# Side-chain changes in a minibinder against an M67 family metallopeptidase

The target is an M67 family metallopeptidase from a Planctomycetota bacterium.

Target sequence: MLEVARSIYEEMVAHAERAYPDECCGVMVGRLLGETNRVERIFEAANVAEVRRRDRFEMDPGGILVADGWARANGMDVVGFYHSHPDHPPVPSATDNERARPGFHDGYSFLILSIQKGKHAGGRSWTLSGDRLADEPLQIVAGR

The starting design, a 63-residue minibinder: MPMSPEMRELVRRAEEAVRLGRLAKRNDQFLENVIRRARRGEEVTPQEIKYARALADAAARRR

Computed backbone of the complex, before any changes:
């Protein structure tokens, strides 16, 4: 499951709302606690897709590298990734499913934020189960 | 099937990156998976290659 403080969740929502109508993306860093991925910090990444940014994204590797360096320096790890779906539900697209591959992305959380008409409309977290992304519990916690 | 020269170079750099210990554990694991798939002749997608190169470059430059 994915656990995230409300303030951090709101950081990701703010990023997604600023990027509307384009998809945004970023990296979640934190701690791997058994079956729980706990987010401690996020890093925004540039969406460098050349075309159709409203329904696809391509994460600039620079965002991954910054997140990795910080995670290592702080004794943490990459726990997953987030991206937004402008005017669509927070459900994986076919492309999202194709990118999440067994053996490479096992144990990552994939948070999808729905932004309807420029405003947050919901979020759901996904994890690999076999060869498809399956819904996992999202726990937004207060007071972190 | 023999790896392409480009894939052999990527594998060499990924192995060095993991040995240097300059990445977060999950990204070391990602590189180890690239190495394993390449050696088994299994597919490594263009996106996975792009990420592996970025990680290997970062590991080589970090202190």
């Amino acid at each position: 499951m994915l656990e995230v403080a409300r303030s951090i969740y709101e950081e990701m929502v703010a990023h997604a709302e600023r990027a509307y109508p384009d998809e945004c993306c970023g990296v979640m860093v934190g701690r791997l606690l058994g079956e729980t991925n706990r987010v401690e910090r996020i890093f925004e990444a540039a969406n460098v897709a050349e075309v159709r940014r409203r329904d696809r994204f391509e994460m600039d590797p620079g965002g991954i590298l910054v997140a990795d360096g910080w995670a290592r320096a702080n004794g943490m790890d990459v726990v997953g990734f987030y991206h937004s779906h402008p005017d669509h539900p927070p459900v994986p697209s076919a492309t999202d499913n194709e990118r999440a591959r067994p053996g490479f992305h096992d144990g990552y959380s994939f948070l999808i934020l729905s932004i309807q008409k420029g405003k947050h409309a919901g979020g759901r977290s996904w994890t690999l189960s076999g060869d498809r992304l399956a819904d996992e519990p999202l726990q937004i916690v207060a007071g972190r | 099937m023999p790896m392409s020269p480009e894939m052999r170079e990527l594998v060499r750099r990924a192995e060095e990156a993991v040995r240097l210990g300059r990445l977060a554990k999950r990204n070391d694991q990602f590189l180890e998976n690239v190495i394993r798939r390449a050696r088994r002749g299994e597919e490594v997608t263009p996106q996975e290659i792009k990420y592996a190169r970025a990680l290997a470059d970062a590991a080589a430059r970090r202190r």

The site includes a target helix bearing Pro61, Ile64, Leu65, Asp68 and Arg72, a stretch around Asp77 and Val78, and a loop running from Arg101 through Phe104 to Tyr108. All structures here are computed, and every verdict on binding is a prediction from the modelled interface rather than a measurement.

Each mutant is made from, and compared with, the best design so far, called the reference. Changes are always to the binder.

1. G21R, L23I and N33R alter Gly21, whose backbone hydrogen-bonds to target Arg72, Leu23, which rests against target Asp68, and Asn33, which meets target Gly103 and Phe104. The mutant comes out behind in the prediction. Its placement on the target is too uncertain to reveal new contacts or single out a cause, and the starting design remains the reference.

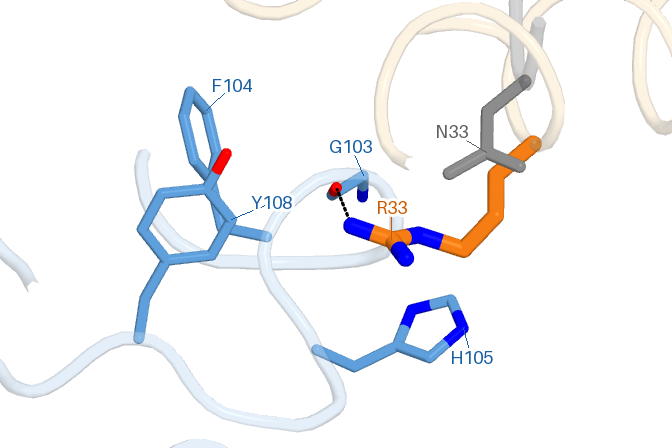
N33R is shown near target Gly103 and Phe104, with the old side chain gray, the new one orange and target residues blue. Only one of the repeated predictions is pictured each time, with dashes for its possible hydrogen bonds; the text goes by what most predictions agree on, which may be fewer bonds.

2. N27T and F30Y replace Asn27, which hydrogen-bonds to target Asp68, and Phe30, which lies against target Phe104. Predicted affinity is essentially unchanged, so the reference stays. Thr27 and Tyr30 keep the same partners, probably because one is still a small hydrogen-bond donor and the other still an aromatic ring.

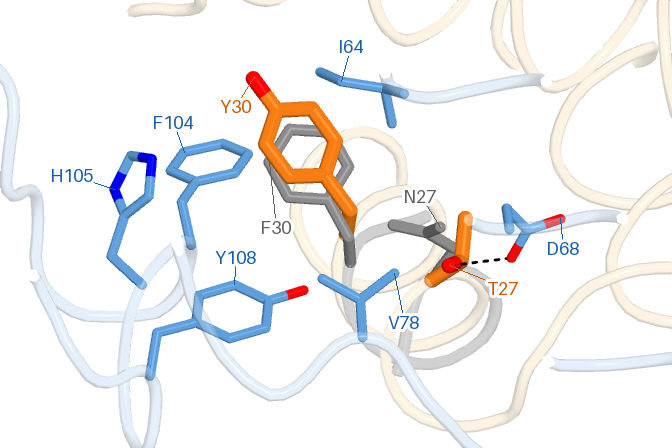
N27T and F30Y are shown with target Asp68 and Phe104.

3. A24V and N27T change two residues that hydrogen-bond to target Asp68: Asn27 through its side chain, and Ala24, which also touches target Asp77, through its backbone. Predicted affinity falls sharply, and the pair is dropped. No reliable bound arrangement emerges, so contacts cannot explain the loss, which may belong to the combination rather than to either change alone.

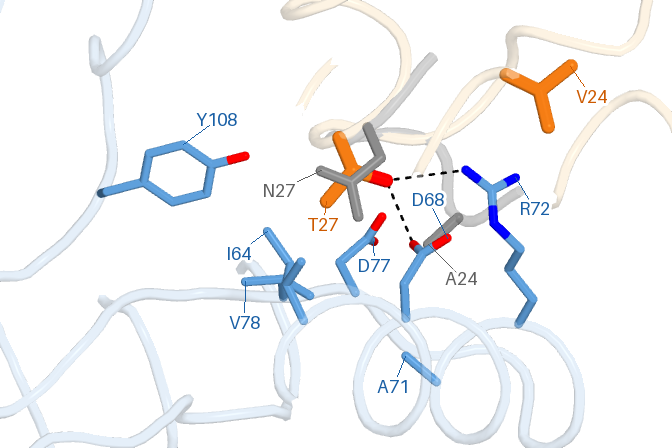
A24V and N27T appear beside target Asp68, Ala71, Arg72 and Asp77.

4. L20A, D28E and F30Y involve Leu20 and Asp28, neither in lasting contact with the target, and Phe30, the neighbor of target Phe104. This mutant comes out ahead in the prediction, and all three changes enter the reference. Tyr30 touches target His105 as well as Phe104, while Ala20 and Glu28 stay off the interface. The wider contact may help, but F30Y brought no net gain in mutant 2, so the other changes may contribute indirectly.

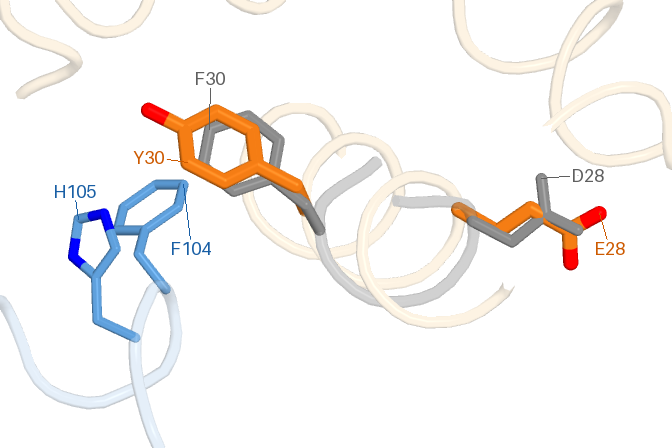
F30Y and D28E are drawn with target Phe104 and His105.

5. A20L restores leucine at a position off the interface, and K50E reverses the charge of Lys50, which forms a salt bridge with target Glu58 and leans on target Pro61. Predicted affinity falls, and the reference stands. Glu50 holds neither partner, and several contacts elsewhere lapse. A carboxylate facing the acidic Glu58 is the likeliest cause, although A20L is not ruled out.

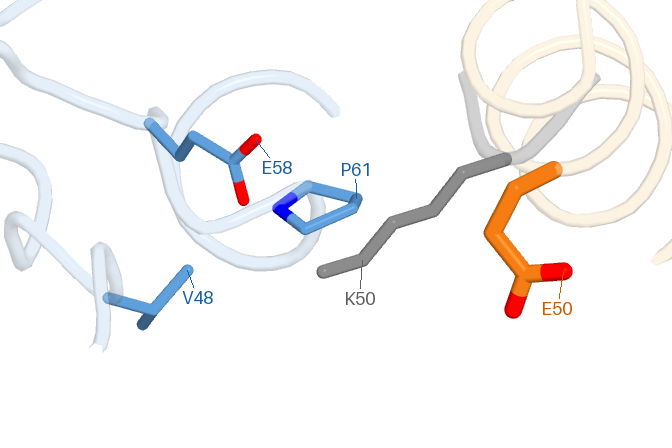
K50E is shown near target Glu58 and Pro61.

6. L23R and A24H put larger, polar side chains in the binder loop where Leu23 touches target Asp68 and the Ala24 backbone hydrogen-bonds to it. The prediction puts this mutant far behind, and it is set aside. The complex cannot be modelled with confidence, so crowding against the target helix is only a guess at the reason.

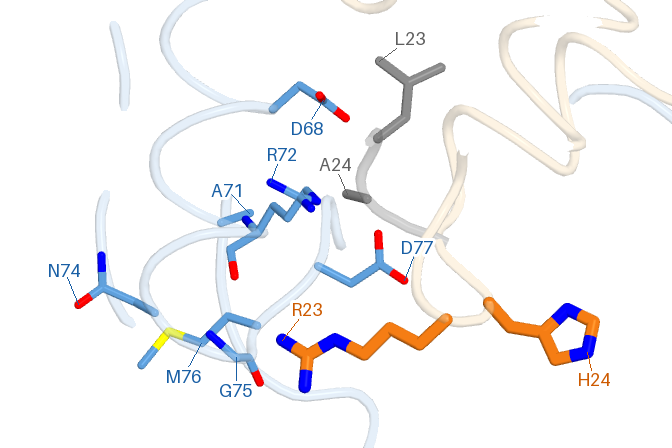
L23R and A24H are laid onto the reference pose near target Asp68, Arg72 and Asp77.

7. R22Y and L23M replace Arg22, which only grazes target Asp68 and Arg72, and Leu23, which sits against Asp68. Predicted affinity falls steeply, and neither change is kept. Tyr22 lies against Arg72, but Met23 merely brushes the target. The new ring contact may not make up for losing the fit of the branched leucine.

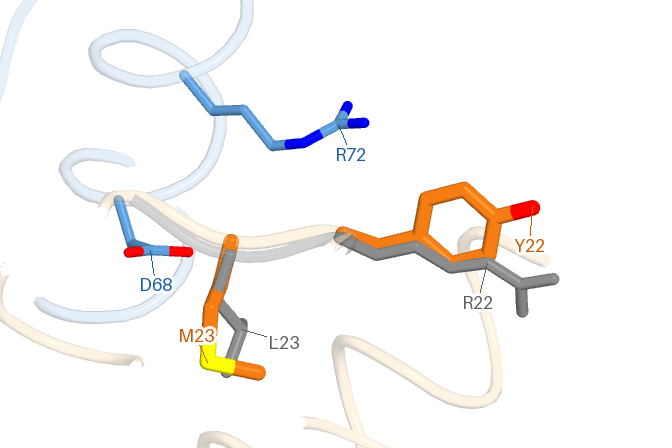
R22Y and L23M appear with target Asp68 and Arg72.

8. A24V and P46E change Ala24, held to target Asp68 by its backbone, and Pro46, which has no regular target partner. Predicted affinity rises, making this the new reference. Val24 keeps the backbone bond and nestles among target Asp68, Ala71, Arg72 and Asp77, while the backbone of binder Lys25 gains a bond to Asp77. Valine plausibly fills space that alanine leaves open. Mutant 3 shows that context matters, however, and Glu46 may contribute without touching the target.

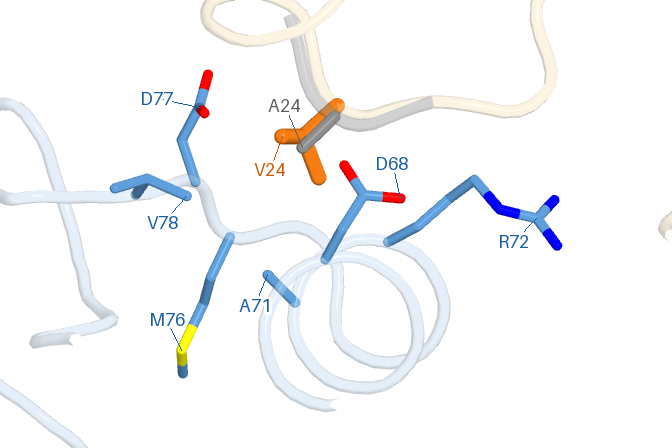
A24V is shown among target Asp68, Ala71, Arg72 and Asp77.

9. R26G removes the side chain of Arg26, which lies against target Leu32, Asp77 and Tyr108 and hydrogen-bonds to the target backbone at Val78, Val79 and Gly107. With it, K50R changes the lysine paired with target Glu58. The mutant lands far behind in the prediction and is discarded. It has no dependable placement, but losing Arg26's network seems the main suspect, with K50R possibly adding to the cost.

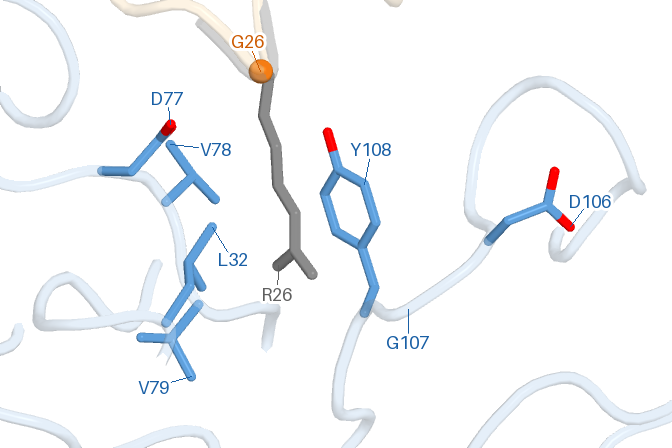
R26G is laid onto the reference pose beside target Leu32, Asp77, Val78 and Tyr108.

10. N27T and L55F replace Asn27, hydrogen-bonded to target Asp68, and Leu55, which scarcely reaches target Ile64 and Leu65. The pair comes out ahead in the prediction and joins the reference. Thr27 preserves the hydrogen bond, and Phe55 settles against both hydrophobic residues. The larger ring probably covers this nonpolar patch better, though the two changes are not tested apart. Val24 and Thr27 now coexist, so their poor showing in mutant 3 does not hold in every background.

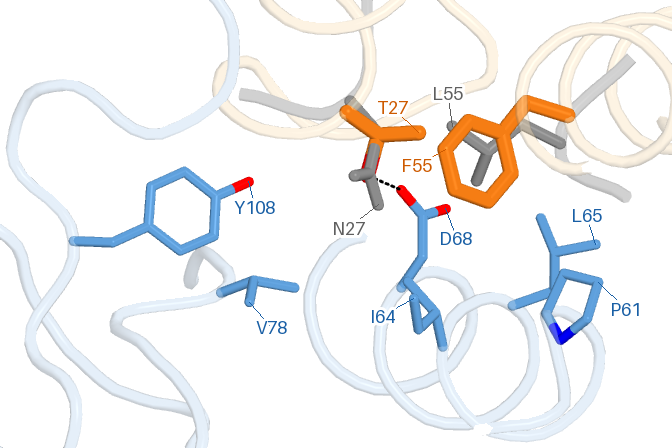
N27T and L55F are drawn with target Ile64, Leu65 and Asp68.

11. K50R and F55L alter Lys50, which meets target Glu58 and Pro61, and Phe55, which covers target Ile64 and Leu65. Predicted affinity falls a long way, leaving the reference in place. Arg50 keeps the salt bridge but loses Pro61, and Leu55 holds only Leu65. Thinner packing along the target helix is a likely reason, and either change could contribute.

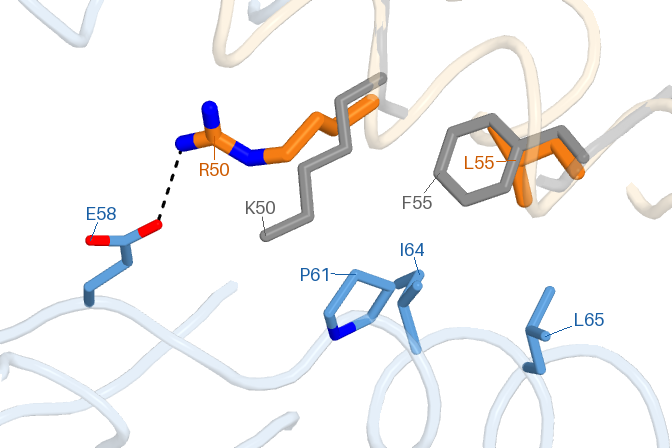
K50R and F55L appear near target Glu58, Pro61, Ile64 and Leu65.

12. M7L, Y30F and T45V change Met7, off the interface, Tyr30, against target Phe104, and Thr45, in faint contact with target Arg101. In the prediction the mutant comes out behind, and it is not kept. Phe30 touches target Gly103 and Phe104, but binder Asn33 and Val34 lose Phe104, and neither Leu7 nor Val45 engages the target. Other contacts with this loop are gained, so the pattern offers no clear explanation.

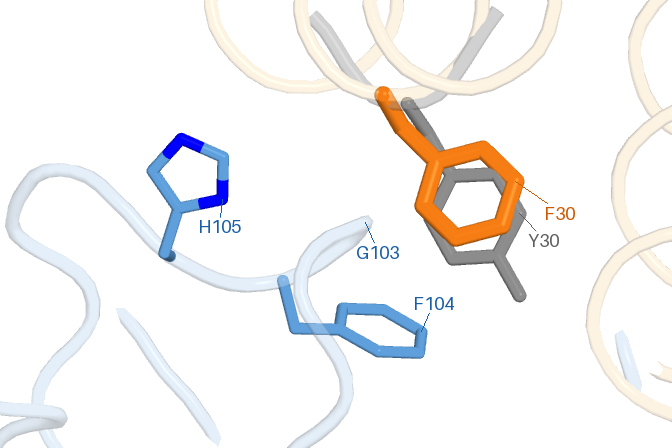
Y30F is shown with target Gly103, Phe104 and His105.

13. R26Q and Y51L replace Arg26, with its many bonds to the target backbone, and Tyr51, which rests on target Pro61 and Ile64 and hydrogen-bonds to the backbone of target Met59. A large fall in predicted affinity follows, and the reference holds. Gln26 keeps much of the network and adds target His105, but loses the bond to target Val79. Leu51 keeps its packing but has no hydroxyl for Met59. These losses, along with the salt bridge lost between binder Glu48 and target Arg101, may account for the fall.

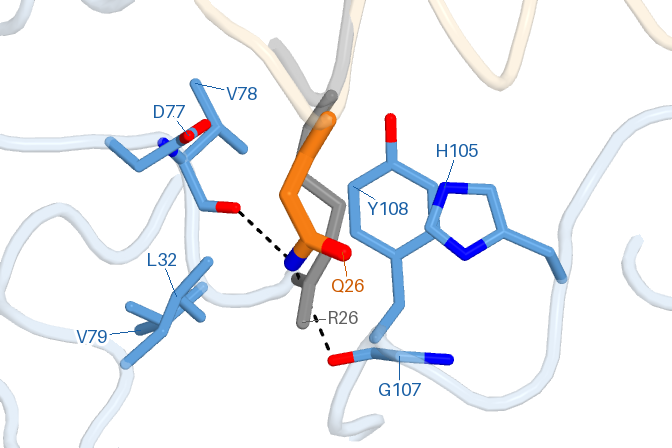
R26Q is drawn among target Asp77, Val78, Val79, His105 and Tyr108.

14. V24T, Y30F and R37K alter Val24, tucked between the target helix and Asp77, and Tyr30 and Arg37, both against target Phe104. This mutant comes out far behind in the prediction and is dropped. Thr24 adds hydrogen bonds to target Asp68 and Asp77, Phe30 shifts to target Gly103, and Lys37 loses touch with the target. The new bonds may not repay the cost of burying a hydroxyl, and both original contacts with Phe104 are gone.

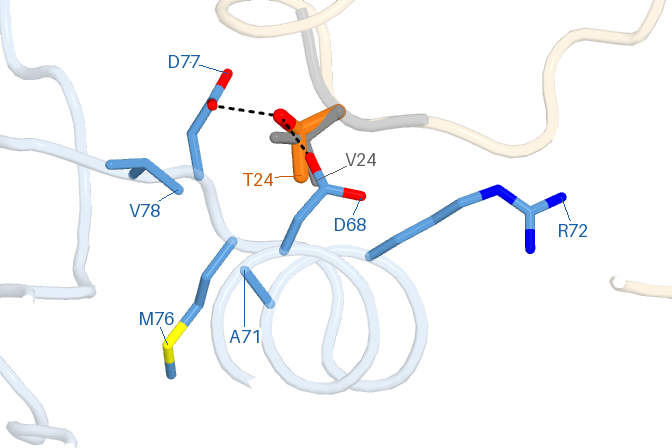
V24T appears beside target Asp68, Ala71, Arg72 and Asp77.

15. G21P and Y30Q replace Gly21, just within reach of target Arg72, and Tyr30, on target Phe104. Predicted affinity falls markedly, so neither carries forward. Pro21 remains a marginal contact, while Gln30 touches Phe104 and hydrogen-bonds to target Tyr108. Binder Arg37 loses Phe104. Glutamine may be a poor substitute for a ring here, or proline may distort the binder loop.

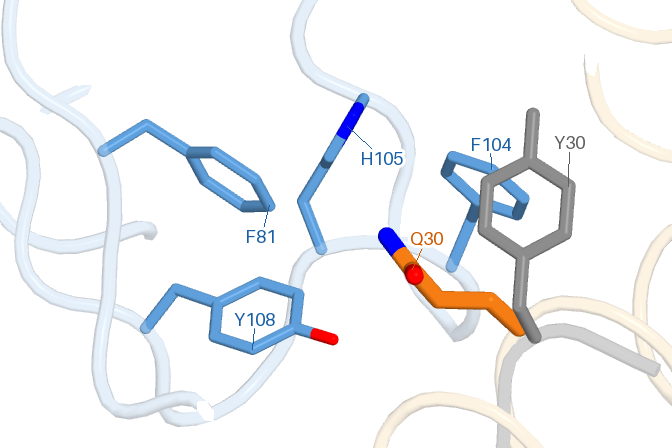
Y30Q is shown near target Phe104, His105 and Tyr108.

16. T27K and Q29W change Thr27, hydrogen-bonded to target Asp68, and Gln29, hydrogen-bonded to the target backbone at Phe104 and Asp106. The prediction leaves the mutant far behind the reference, which stays. No trustworthy complex is obtained. Lysine's charge might seem to suit Asp68, but both new side chains may be too large for these polar contacts.

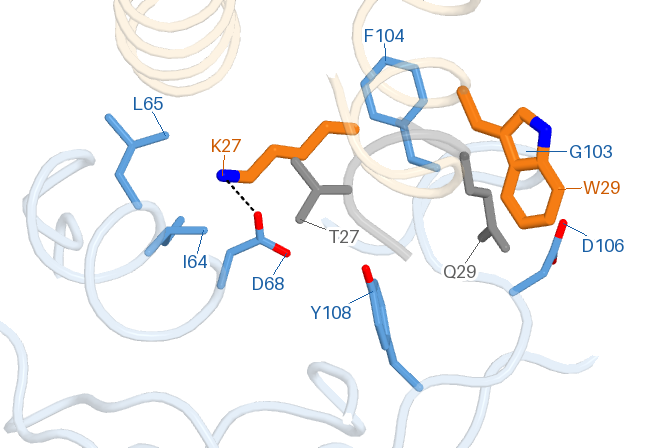
T27K and Q29W are drawn with target Asp68, Phe104 and Asp106.

17. Y51A shrinks Tyr51, which meets target Met59, Pro61 and Ile64, and F55W enlarges Phe55, on target Ile64 and Leu65. Predicted affinity falls heavily, and both changes are rejected. The binder's position is uncertain, but alanine presumably leaves a gap, and tryptophan may not fit where phenylalanine does.

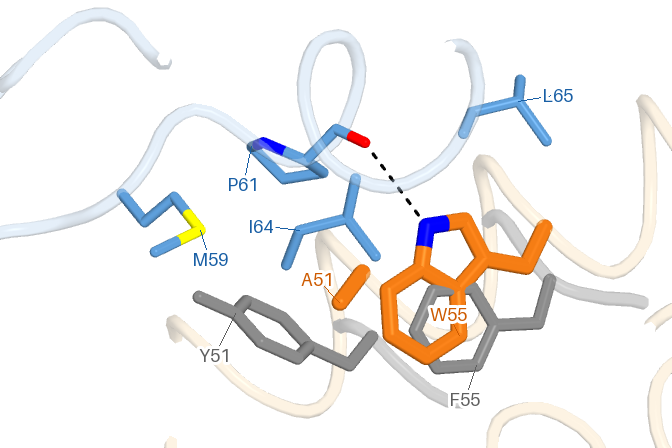
Y51A and F55W appear with target Met59, Pro61, Ile64 and Leu65.

The best design overall is mutant 10, which comes out far ahead of the start in the prediction. It carries L20A, A24V, N27T, D28E, F30Y, P46E and L55F.

Final sequence: MPMSPEMRELVRRAEEAVRAGRLVKRTEQYLENVIRRARRGEEVTEQEIKYARAFADAAARRR

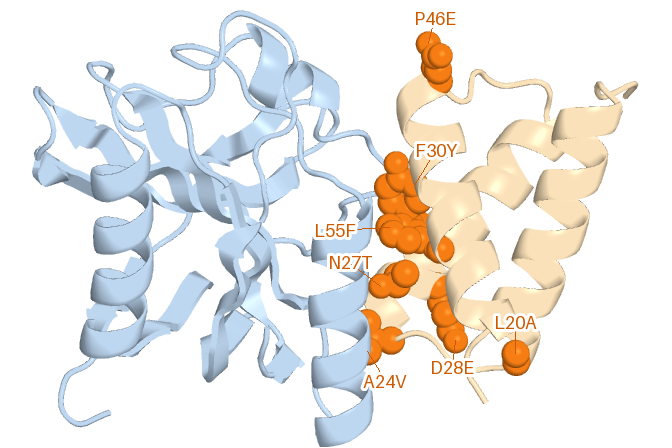
The final complex shows the target in pale blue and the binder in pale orange, with side chains that differ from the start as orange spheres.

Along the target helix, the predictions favor aromatic residues at binder positions 51 and 55, with tyrosine and phenylalanine covering target Pro61, Ile64 and Leu65, and lysine at 50 to meet both target Glu58 and Pro61. Around target Asp68, they favor leucine at 23, a compact nonpolar valine at 24 and a small hydrogen-bond donor at 27, though the last two depend on the surrounding sequence. Binder Arg26 appears to anchor the interface through bonds to the target backbone. At the target's Phe104 loop, the favored arrangement has binder Gln29 bonding to the backbone, Tyr30, Asn33, Val34 and Arg37 around the ring, and Glu48 paired with target Arg101.

The predictions disfavor mutants with an acid at binder position 50, smaller side chains at 26 or 51, bulky ones at 24, 27 or 29, or replacements for Leu23 or Tyr30. Because every mutant combines changes, these preferences are inferences, and they suggest that added hydrogen bonds do not make up for disturbed packing.